Scientist: Which surface of the target does this antibody Fv cover?

Colleague: It covers strands and neighbouring helices of a GIY-YIG domain-containing protein from Bacteroidota, where hydrophobic side chains lie among polar and charged ones. All structures and binding effects here come from computation, not measurement.

Scientist: The target sequence is: MTGFFVYILISSRDSSFYIGQTNNLDDRLKRHNSGHEKYTRNKGPWNIFWYTKVPSRSEAMKLERKLKNVKSRARIIAFVEQNRSVGPAA

The starting Fv, numbered sequentially along each chain, is: VH: QVQLVQSGAEVKKPGSSVKVSCKTSGGTFIIIIVNWVRQAPGQGPEWMGRVNISSGITNYAQKFQGRITITADKSTSTAYMELSSLTSEDTAIYYCARPEGRFPFGALGYWGQGTLVTVSS VL: QSVLTQPPSASGTPGQRVTISCSGSSSNIGLFGVNWYQHLPGTAPKLLMSSNNKRQSGVPARFSGSKSGTSASLAISGLRSEDEADYYCASADLNKLATVFGGGTKLTVL

In silico complex, binder last:
């Protein structure tokens, strides 16, 4: 199923975060773990740390930018904790 | 509603392997993560590992590295946990469980019924 | 050895308040908080609390939770005989990329 998604990955190698957006979350995760993505190459395996579906590509890009501008691991984790209890996104 | 249904109880000899299945259904989550937790008599729960059903990506607890293999079949929405080189210390109830919400590392809100594995000679 | 530390037992009489502690570290409870499970013999564990103090559906208000730094607490007020169970704390752990559990607390209602 396609849609608009924002996601956070965590590296098994060094616990670093990667933030992205996609219209196909499953396919994108496979690409990150196959070494086809420049910024995540050599830090796999990558795990989904958090994700959400959003109503549009514009909203996905907006949320992705917001999350990337958070330069603190503690703030990323706090965001995830504040947003973890919601069921599947519309 | 999320459901997890596990395979039946097993009796195994030391040195052998066991493979427990966990078929999951329900919910509208795009990413399905199945965790494996066991509990031996008189012991607290032990997290063994997890798998992303779609990608097959796993994480294993260090204690079980080298003996555990967790796999998934996306087409049947089924996860499998295989534990090799069994000893009597592996006698336990084995559970599969899924996190609630969008946080795959989060609280395990949905649990299978458990699979008793007894290891005896 | 369990990653999170709980007292092995606790007890109280009906109507009393009982508190169960859970001690962790900066890589688990300090970052992610705590989840609490109730485990009755012959059944699967049941999630009681997530995110320190968020009661799950159907959990009575007499169950409450708190977190301070790397430690957490589950409190049961108005203790009832049906509260007799094993109670486990759990958290995510950033360094292990795992779920970590306490060793459990056996609650006896006298």
């Amino acid at each position: 199923m396609t849609g608009f998604f924002v996601y956070i990955l965590i590296s098994s190698r060094d616990s670093s975060f990667y933030i992205g957006q996609t219209n196909n979350l499953d396919d994108r995760l496979k690409r990150h773990n196959s070494g086809h993505e420049k910024y995540t190459r050599n830090k796999g395996p990558w795990n989904i740390f958090w994700y959400t579906k959003v109503p549009s590509r514009s909203e996905a890009m907006k949320l992705e930018r917001k999350l990337k501008n958070v330069k603190s691991r503690a703030r990323i984790i706090a965001f995830v904790e504040q947003n973890r209890s919601v069921g599947p996104a519309a | 509603q999320v459901q997890l249904v596990q395979s039946g109880a097993e009796v195994k000899k030391p040195g052998s392997s066991v493979k427990v299945s966990c078929k999951t259904s329900g919910g509208t989550f795009i990413i399905i993560i199945v965790n494996w937790v066991r509990q031996a008599p008189g012991q607290g729960p032990e997290w063994m590992g997890r798998v992303n059903i779609s990608s097959g990506i796993t994480n294993y607890a260090q204690k079980f590295q080298g003996r555990i293999t967790i796999t998934a079949d996306k087409s049947t929405s089924t996860a499998y946990m295989e534990l090799s080189s069994l000893t009597s210390e592996d006698t336990a109830i084995y559970y599969c469980a899924r996190p609630e919400g969008r946080f795959p590392f989060g609280a395990l809100g949905y649990w299978g019924q458990g699979t008793l594995v007894t290891v005896s000679s | 050895q369990s990653v999170l530390t709980q007292p092995p037992s606790a007890s109280g009489t009906p109507g009393q308040r009982v508190t169960i502690s859970c001690s962790g570290s900066s890589s688990n409870i300090g970052l992610f908080g705590v989840n609490w499970y109730q485990h009755l013999p012959g059944t699967a564990p049941k999630l009681l609390m997530s995110s320190n103090n968020k009661r799950q559906s159907g959990v009575p208000a007499r169950f409450s939770g708190s977190k301070s730094g790397t430690s957490a607490s589950l409190a049961i007020s108005g203790l009832r005989s049906e509260d007799e169970a094993d109670y486990y704390c759990a958290s995510a752990d950033l360094n292990k990329l795992a779920t970590v559990f306490g060793g459990g607390t056996k609650l006896t209602v006298l």

What happens with VH p.Phe103Glu?

Colleague: Phe103, in CDR-H3, rests against target Phe49, Val80 and Arg84. Predicted binding is reduced. The variant cannot be placed reliably, but a carboxylate probably suits this largely nonpolar site poorly.

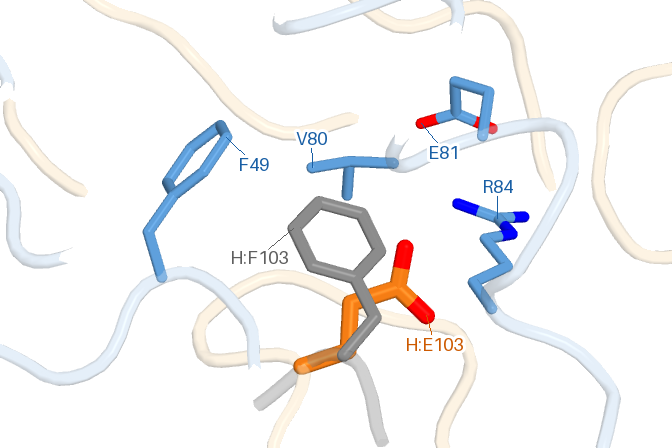
VH p.Phe103Glu is overlaid on the starting pose, with the old side chain gray, the new one orange, and target Phe49, Val80, Glu81 and Arg84 blue. These views use one predicted model apiece and draw its polar contacts as dashes; only those that persist from model to model count as bonds in the text.

Scientist: And VL p.Phe32Asp + p.Leu97Tyr?

Colleague: Phe32 in CDR-L1 contacts target Phe49, Ile77 and Glu81; Leu97 in CDR-L3 meets target Ile10 and Ser12. Predicted affinity is lower, and the pose is uncertain. Aspartate might repel Glu81, or tyrosine might be too bulky.

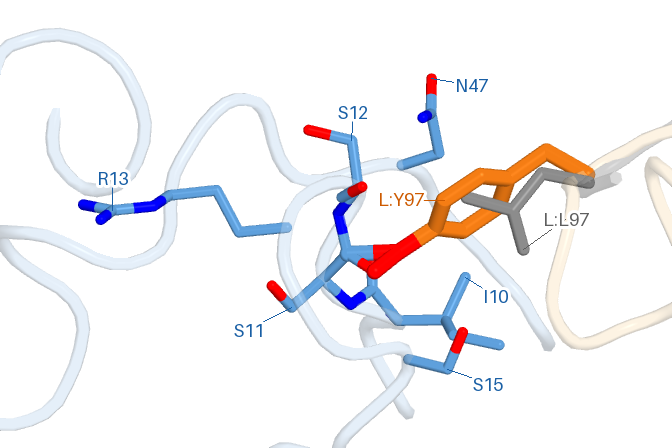
VL p.Leu97Tyr is shown with target Ile10, Ser12 and Asn47.

Scientist: What about VL p.Phe32Val + p.Leu94Asp?

Colleague: Alongside Phe32, this changes CDR-L3 Leu94, which grazes target Ile10, Ser15, Arg73 and Ile77. The pair is predicted to be damaging. No dependable structure emerges, though both replacements remove hydrophobic surface near Ile77, which may matter.

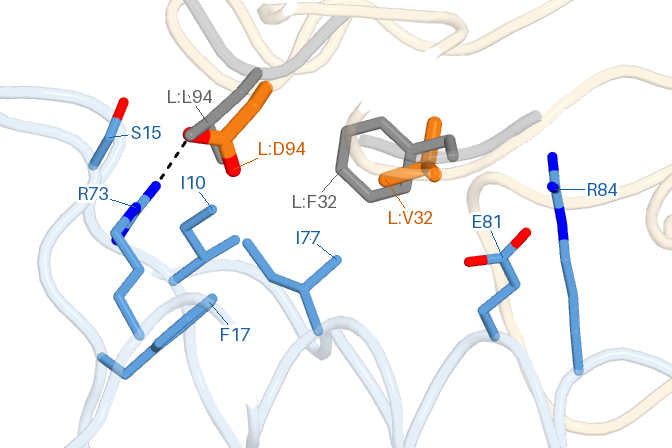
VL p.Phe32Val + p.Leu94Asp appears with target Ile10, Arg73, Ile77 and Glu81.

Scientist: How does VH p.Gly106Leu + VL p.Leu97Trp fare?

Colleague: Gly106 in CDR-H3 has no persistent target contact, while Leu97 lies against target Ile10 and Ser12. Predicted binding is reduced. Either larger residue could cause crowding, but the geometry is unresolved.

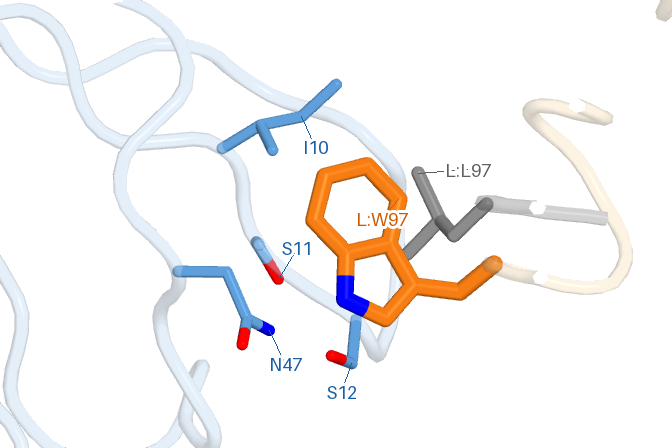
VL p.Leu97Trp is drawn with target Ile10, Ser11, Ser12 and Asn47.

Scientist: And VH p.Ser54His + p.Phe103Gln?

Colleague: Ser54 in CDR-H2 brushes target Asp26 and Lys30; Phe103 occupies the site beside target Phe49. This variant has lower predicted affinity and no reliable placement. Losing the aromatic ring again is a plausible cause, although histidine may contribute.

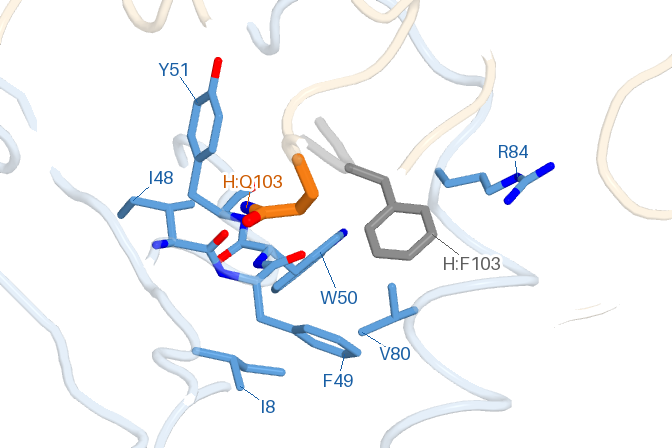
VH p.Phe103Gln is overlaid on the starting pose beside target Phe49, Val80 and Arg84.

Scientist: What does VH p.Ser54Tyr + p.Gly101Pro do?

Colleague: It changes the same serine and CDR-H3 Gly101, which just reaches target Arg84. The combination is predicted to be damaging. Its contacts are uncertain; proline might distort the loop, or tyrosine might not fit.

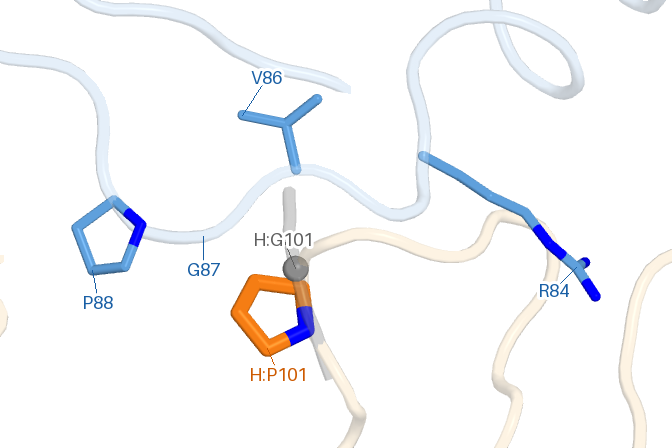
VH p.Gly101Pro is shown with target Arg84, Val86, Gly87 and Pro88.

Scientist: And VH p.Ile30Asn + p.Arg102Gly?

Colleague: Ile30 in CDR-H1 touches target Phe5. Arg102 in CDR-H3 lies along target Tyr51, Thr52 and Val86, hydrogen-bonding to Thr52. Predicted binding is reduced. The pose is unclear, but both replacements probably sacrifice packing.

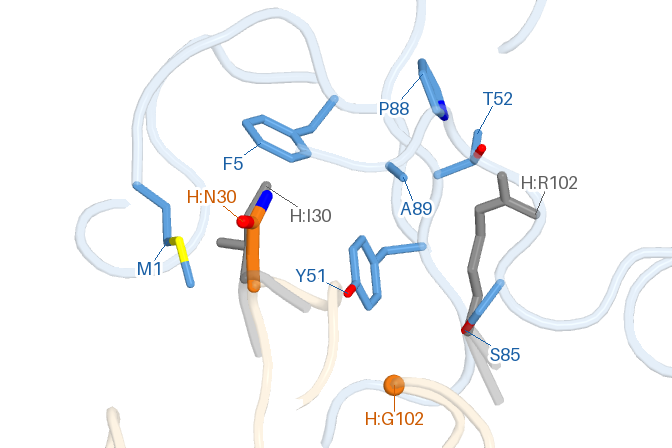
VH p.Ile30Asn + p.Arg102Gly appears with target Phe5, Tyr51 and Thr52.

Scientist: What about VH p.Ser55Lys + VL p.Leu94Ile?

Colleague: Ser55 in CDR-H2 skims target Asp26, Leu29 and Lys30, and Leu94 has its light contacts around target Ile10. Predicted affinity is lower. Without a trustworthy pose, the contacts offer no explanation. The starting design remains the current lead.

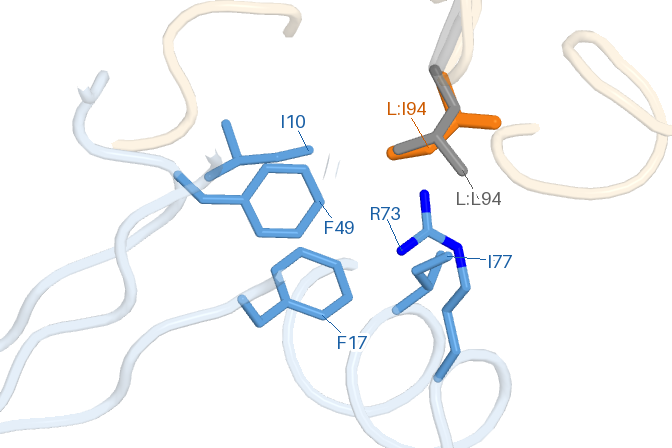
VL p.Leu94Ile is drawn with target Ile10, Phe49, Arg73 and Ile77.

Scientist: And VH p.Pro104Leu?

Colleague: Pro104 in CDR-H3 sits against target Ile48. Predicted binding is greatly improved, making this the current lead. Leucine contacts target Asn47 and Phe49 and forms a backbone-to-backbone hydrogen bond with Phe49. Proline lacks a backbone NH, so replacing it plausibly lets the loop pair with the target strand.

Elsewhere, VH Arg102 gains a hydrogen bond to the backbone of target Tyr51. VH Asn52 takes over from VH Asn59 in bonding to target Asn47, and VH Ile57 moves onto Asn47 from target Leu29 and Asn33.

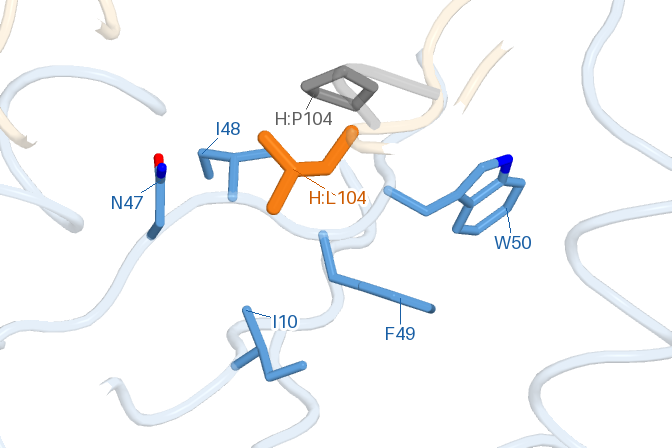
VH p.Pro104Leu is shown with target Asn47, Ile48 and Phe49.

Scientist: How does VH p.Gly101Pro + VL p.Leu94Gln compare with that lead?

Colleague: Gly101 grazes target Arg84 and Val86. Leu94 now contacts target Ser15 and Arg73, with a backbone hydrogen bond to Ser15. Predicted affinity is much lower, with no dependable pose. Loop restriction or lost hydrophobic packing could be responsible.

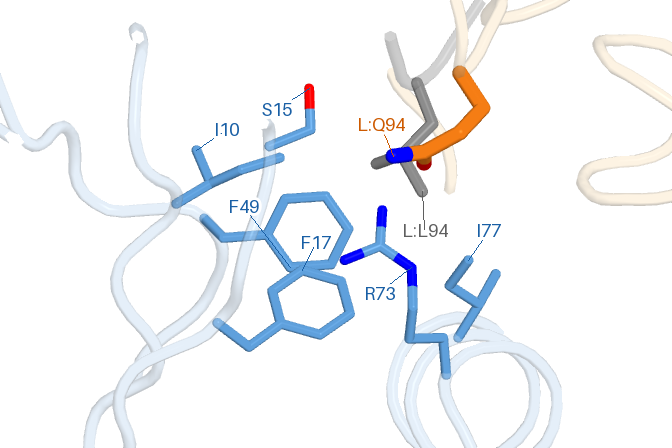
VL p.Leu94Gln is overlaid on the earlier design's pose near target Ile10, Ser15 and Arg73.

Scientist: And VH p.Asn52Gln + VL p.Asn95Ser?

Colleague: Asn52 in CDR-H2 hydrogen-bonds to target Asn47; Asn95 in CDR-L3 has no lasting target contact. The pair is predicted to be advantageous and joins the current lead. Gln52 only brushes the target, but VH Asn59 regains its bond to Asn47 as VH Ile57 leaves that residue. Ser95 makes a backbone hydrogen bond to target Ser15, and VL Leu94 reaches target Phe49. This rearrangement may explain the gain, though neither replacement is isolated.

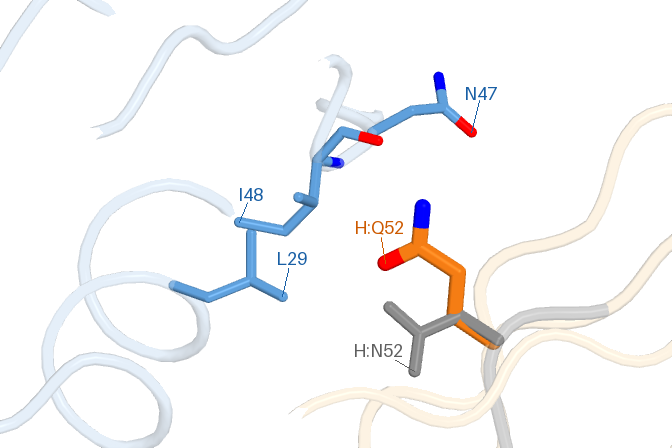
VH p.Asn52Gln appears with target Leu29, Asn47 and Ile48.

Scientist: What about VH p.Ile30Leu?

Colleague: Ile30 now touches target Phe5, Tyr51 and Ala90. Predicted binding is essentially unchanged, so the current lead keeps isoleucine. Leucine retains those contacts, adding target Leu25 and a backbone hydrogen bond to Tyr51. Either aliphatic residue apparently suits this patch.

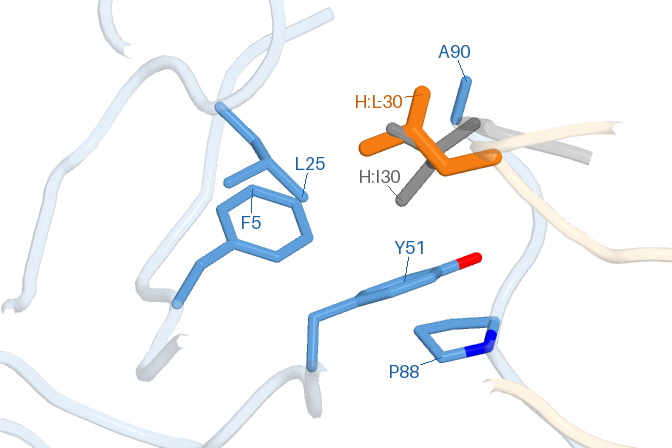
VH p.Ile30Leu is drawn with target Phe5, Leu25, Tyr51 and Ala90.

Scientist: And VH p.Phe103Tyr + VL p.Ser51Gly?

Colleague: Phe103 rests on target Phe49 and Val80, while Ser51 in CDR-L2 skims target Glu81 and Arg84. Predicted affinity is higher, and both replacements carry forward. Tyrosine keeps the ring's contacts, adds target Trp50, Glu81 and Arg84, and hydrogen-bonds to Glu81. Gly51 only grazes Arg84.

VL Gly33 gains a backbone hydrogen bond to Glu81 and VL Asn35 bonds to Arg84, although VL Leu94 loses its bond to target Ser15. A ring with a hydroxyl seems suited to a nonpolar site with a charged rim, but glycine may also help by making room.

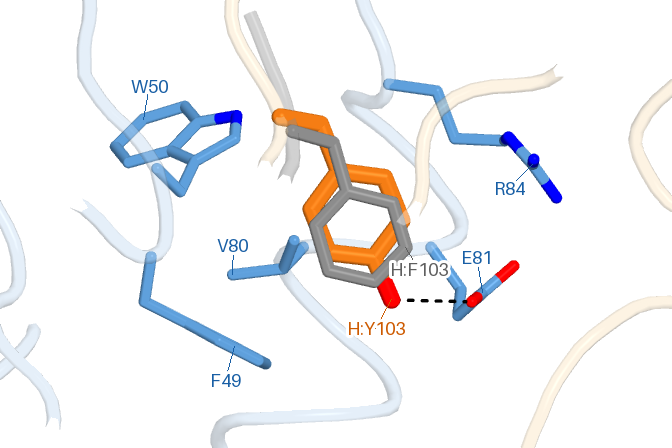
VH p.Phe103Tyr is shown with target Phe49, Trp50, Val80, Glu81 and Arg84.

Scientist: What happens with VH p.Ser54Arg + VL p.Phe32Ser?

Colleague: Ser54 now hydrogen-bonds to target Asp26, and Phe32 covers target Ile77. Predicted binding is reduced. Arginine forms a salt bridge with Asp26, but Ser32 merely brushes target Glu81. VL Leu94 picks up Ile77 and its bond to target Ser15, while VH Tyr103 loses target Trp50 and VL Gly33 its bond to Glu81. The losses apparently outweigh the gains.

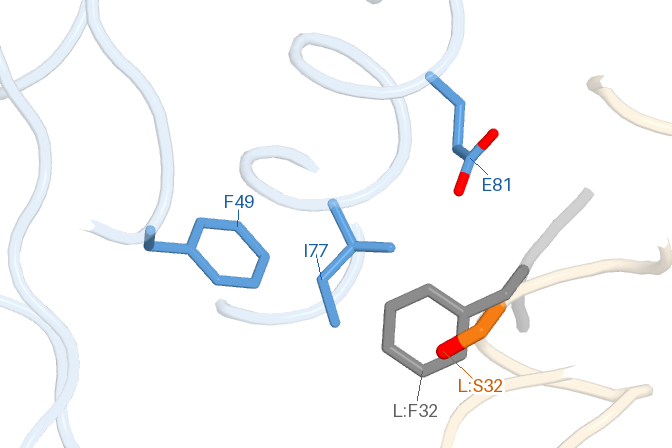
VL p.Phe32Ser appears with target Phe49, Ile77 and Glu81.

Scientist: And VH p.Phe105Met + VL p.Leu31Lys?

Colleague: Phe105 in CDR-H3 contacts target Phe49 and makes a backbone hydrogen bond to target Arg84; Leu31 in CDR-L1 touches target Ala74. The pair is predicted to be severely damaging. Methionine keeps Phe49 but lacks the bond, and lysine lies against target Ile77. VH Tyr103 again loses target Trp50, and VL Gly33 its bond to target Glu81. A flexible chain replacing a ring, or a charge on a hydrophobic patch, could loosen this region.

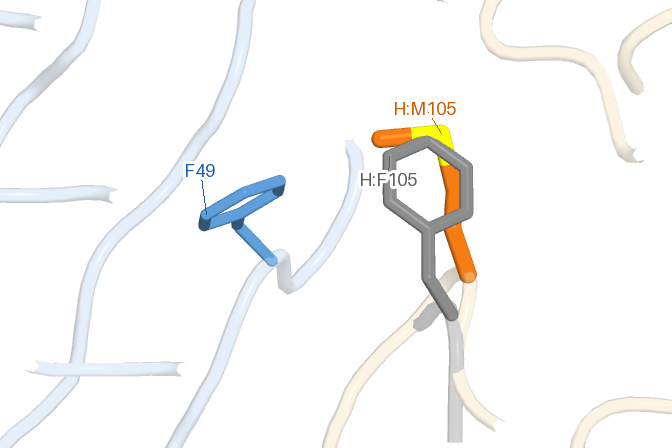
VH p.Phe105Met is drawn with target Phe49.

Scientist: Which design is best overall?

Colleague: It carries VH p.Asn52Gln + p.Phe103Tyr + p.Pro104Leu and VL p.Ser51Gly + p.Asn95Ser. Its interface is confidently modelled, and its predicted affinity is much higher than at the start.

Its sequence is: VH: QVQLVQSGAEVKKPGSSVKVSCKTSGGTFIIIIVNWVRQAPGQGPEWMGRVQISSGITNYAQKFQGRITITADKSTSTAYMELSSLTSEDTAIYYCARPEGRYLFGALGYWGQGTLVTVSS VL: QSVLTQPPSASGTPGQRVTISCSGSSSNIGLFGVNWYQHLPGTAPKLLMSGNNKRQSGVPARFSGSKSGTSASLAISGLRSEDEADYYCASADLSKLATVFGGGTKLTVL

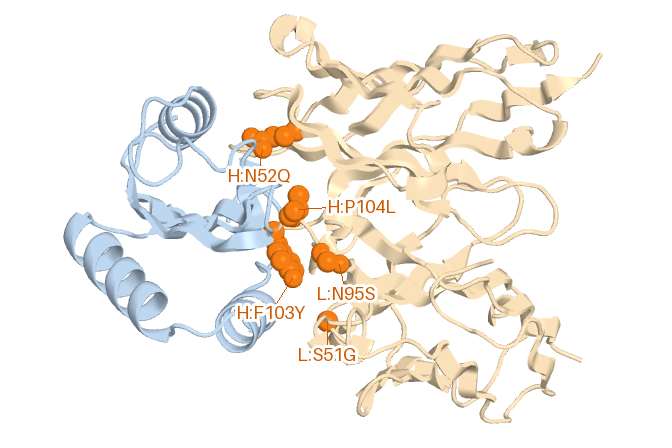
The final complex shows the target in pale blue and the binder in pale orange, with changed side chains as orange spheres.

Scientist: So what does this target want from a binder?

Colleague: The predictions favor a CDR-H3 that pairs its backbone with target Phe49 and Tyr51 through VH Leu104 and Arg102. Leucine in place of proline at VH 104 is the clearest single gain. They also favor aromatic rings at VH 103 and 105, with tyrosine at 103 reaching target Glu81.

Around that core, they favor hydrophobic side chains: isoleucine or leucine at VH 30 against target Phe5, VL Leu31 and Phe32 on target Ala74 and Ile77, and VL Leu94 and Leu97 on target Ile10. Polar partners meet target Asp26, Asn47 and Arg84.

They disfavor glutamate at VH 103. Proline at VH 101, small residues at VL 32, polar ones at VL 31 or 94, and large aromatics at VL 97 also look best avoided, though that evidence comes only from paired replacements.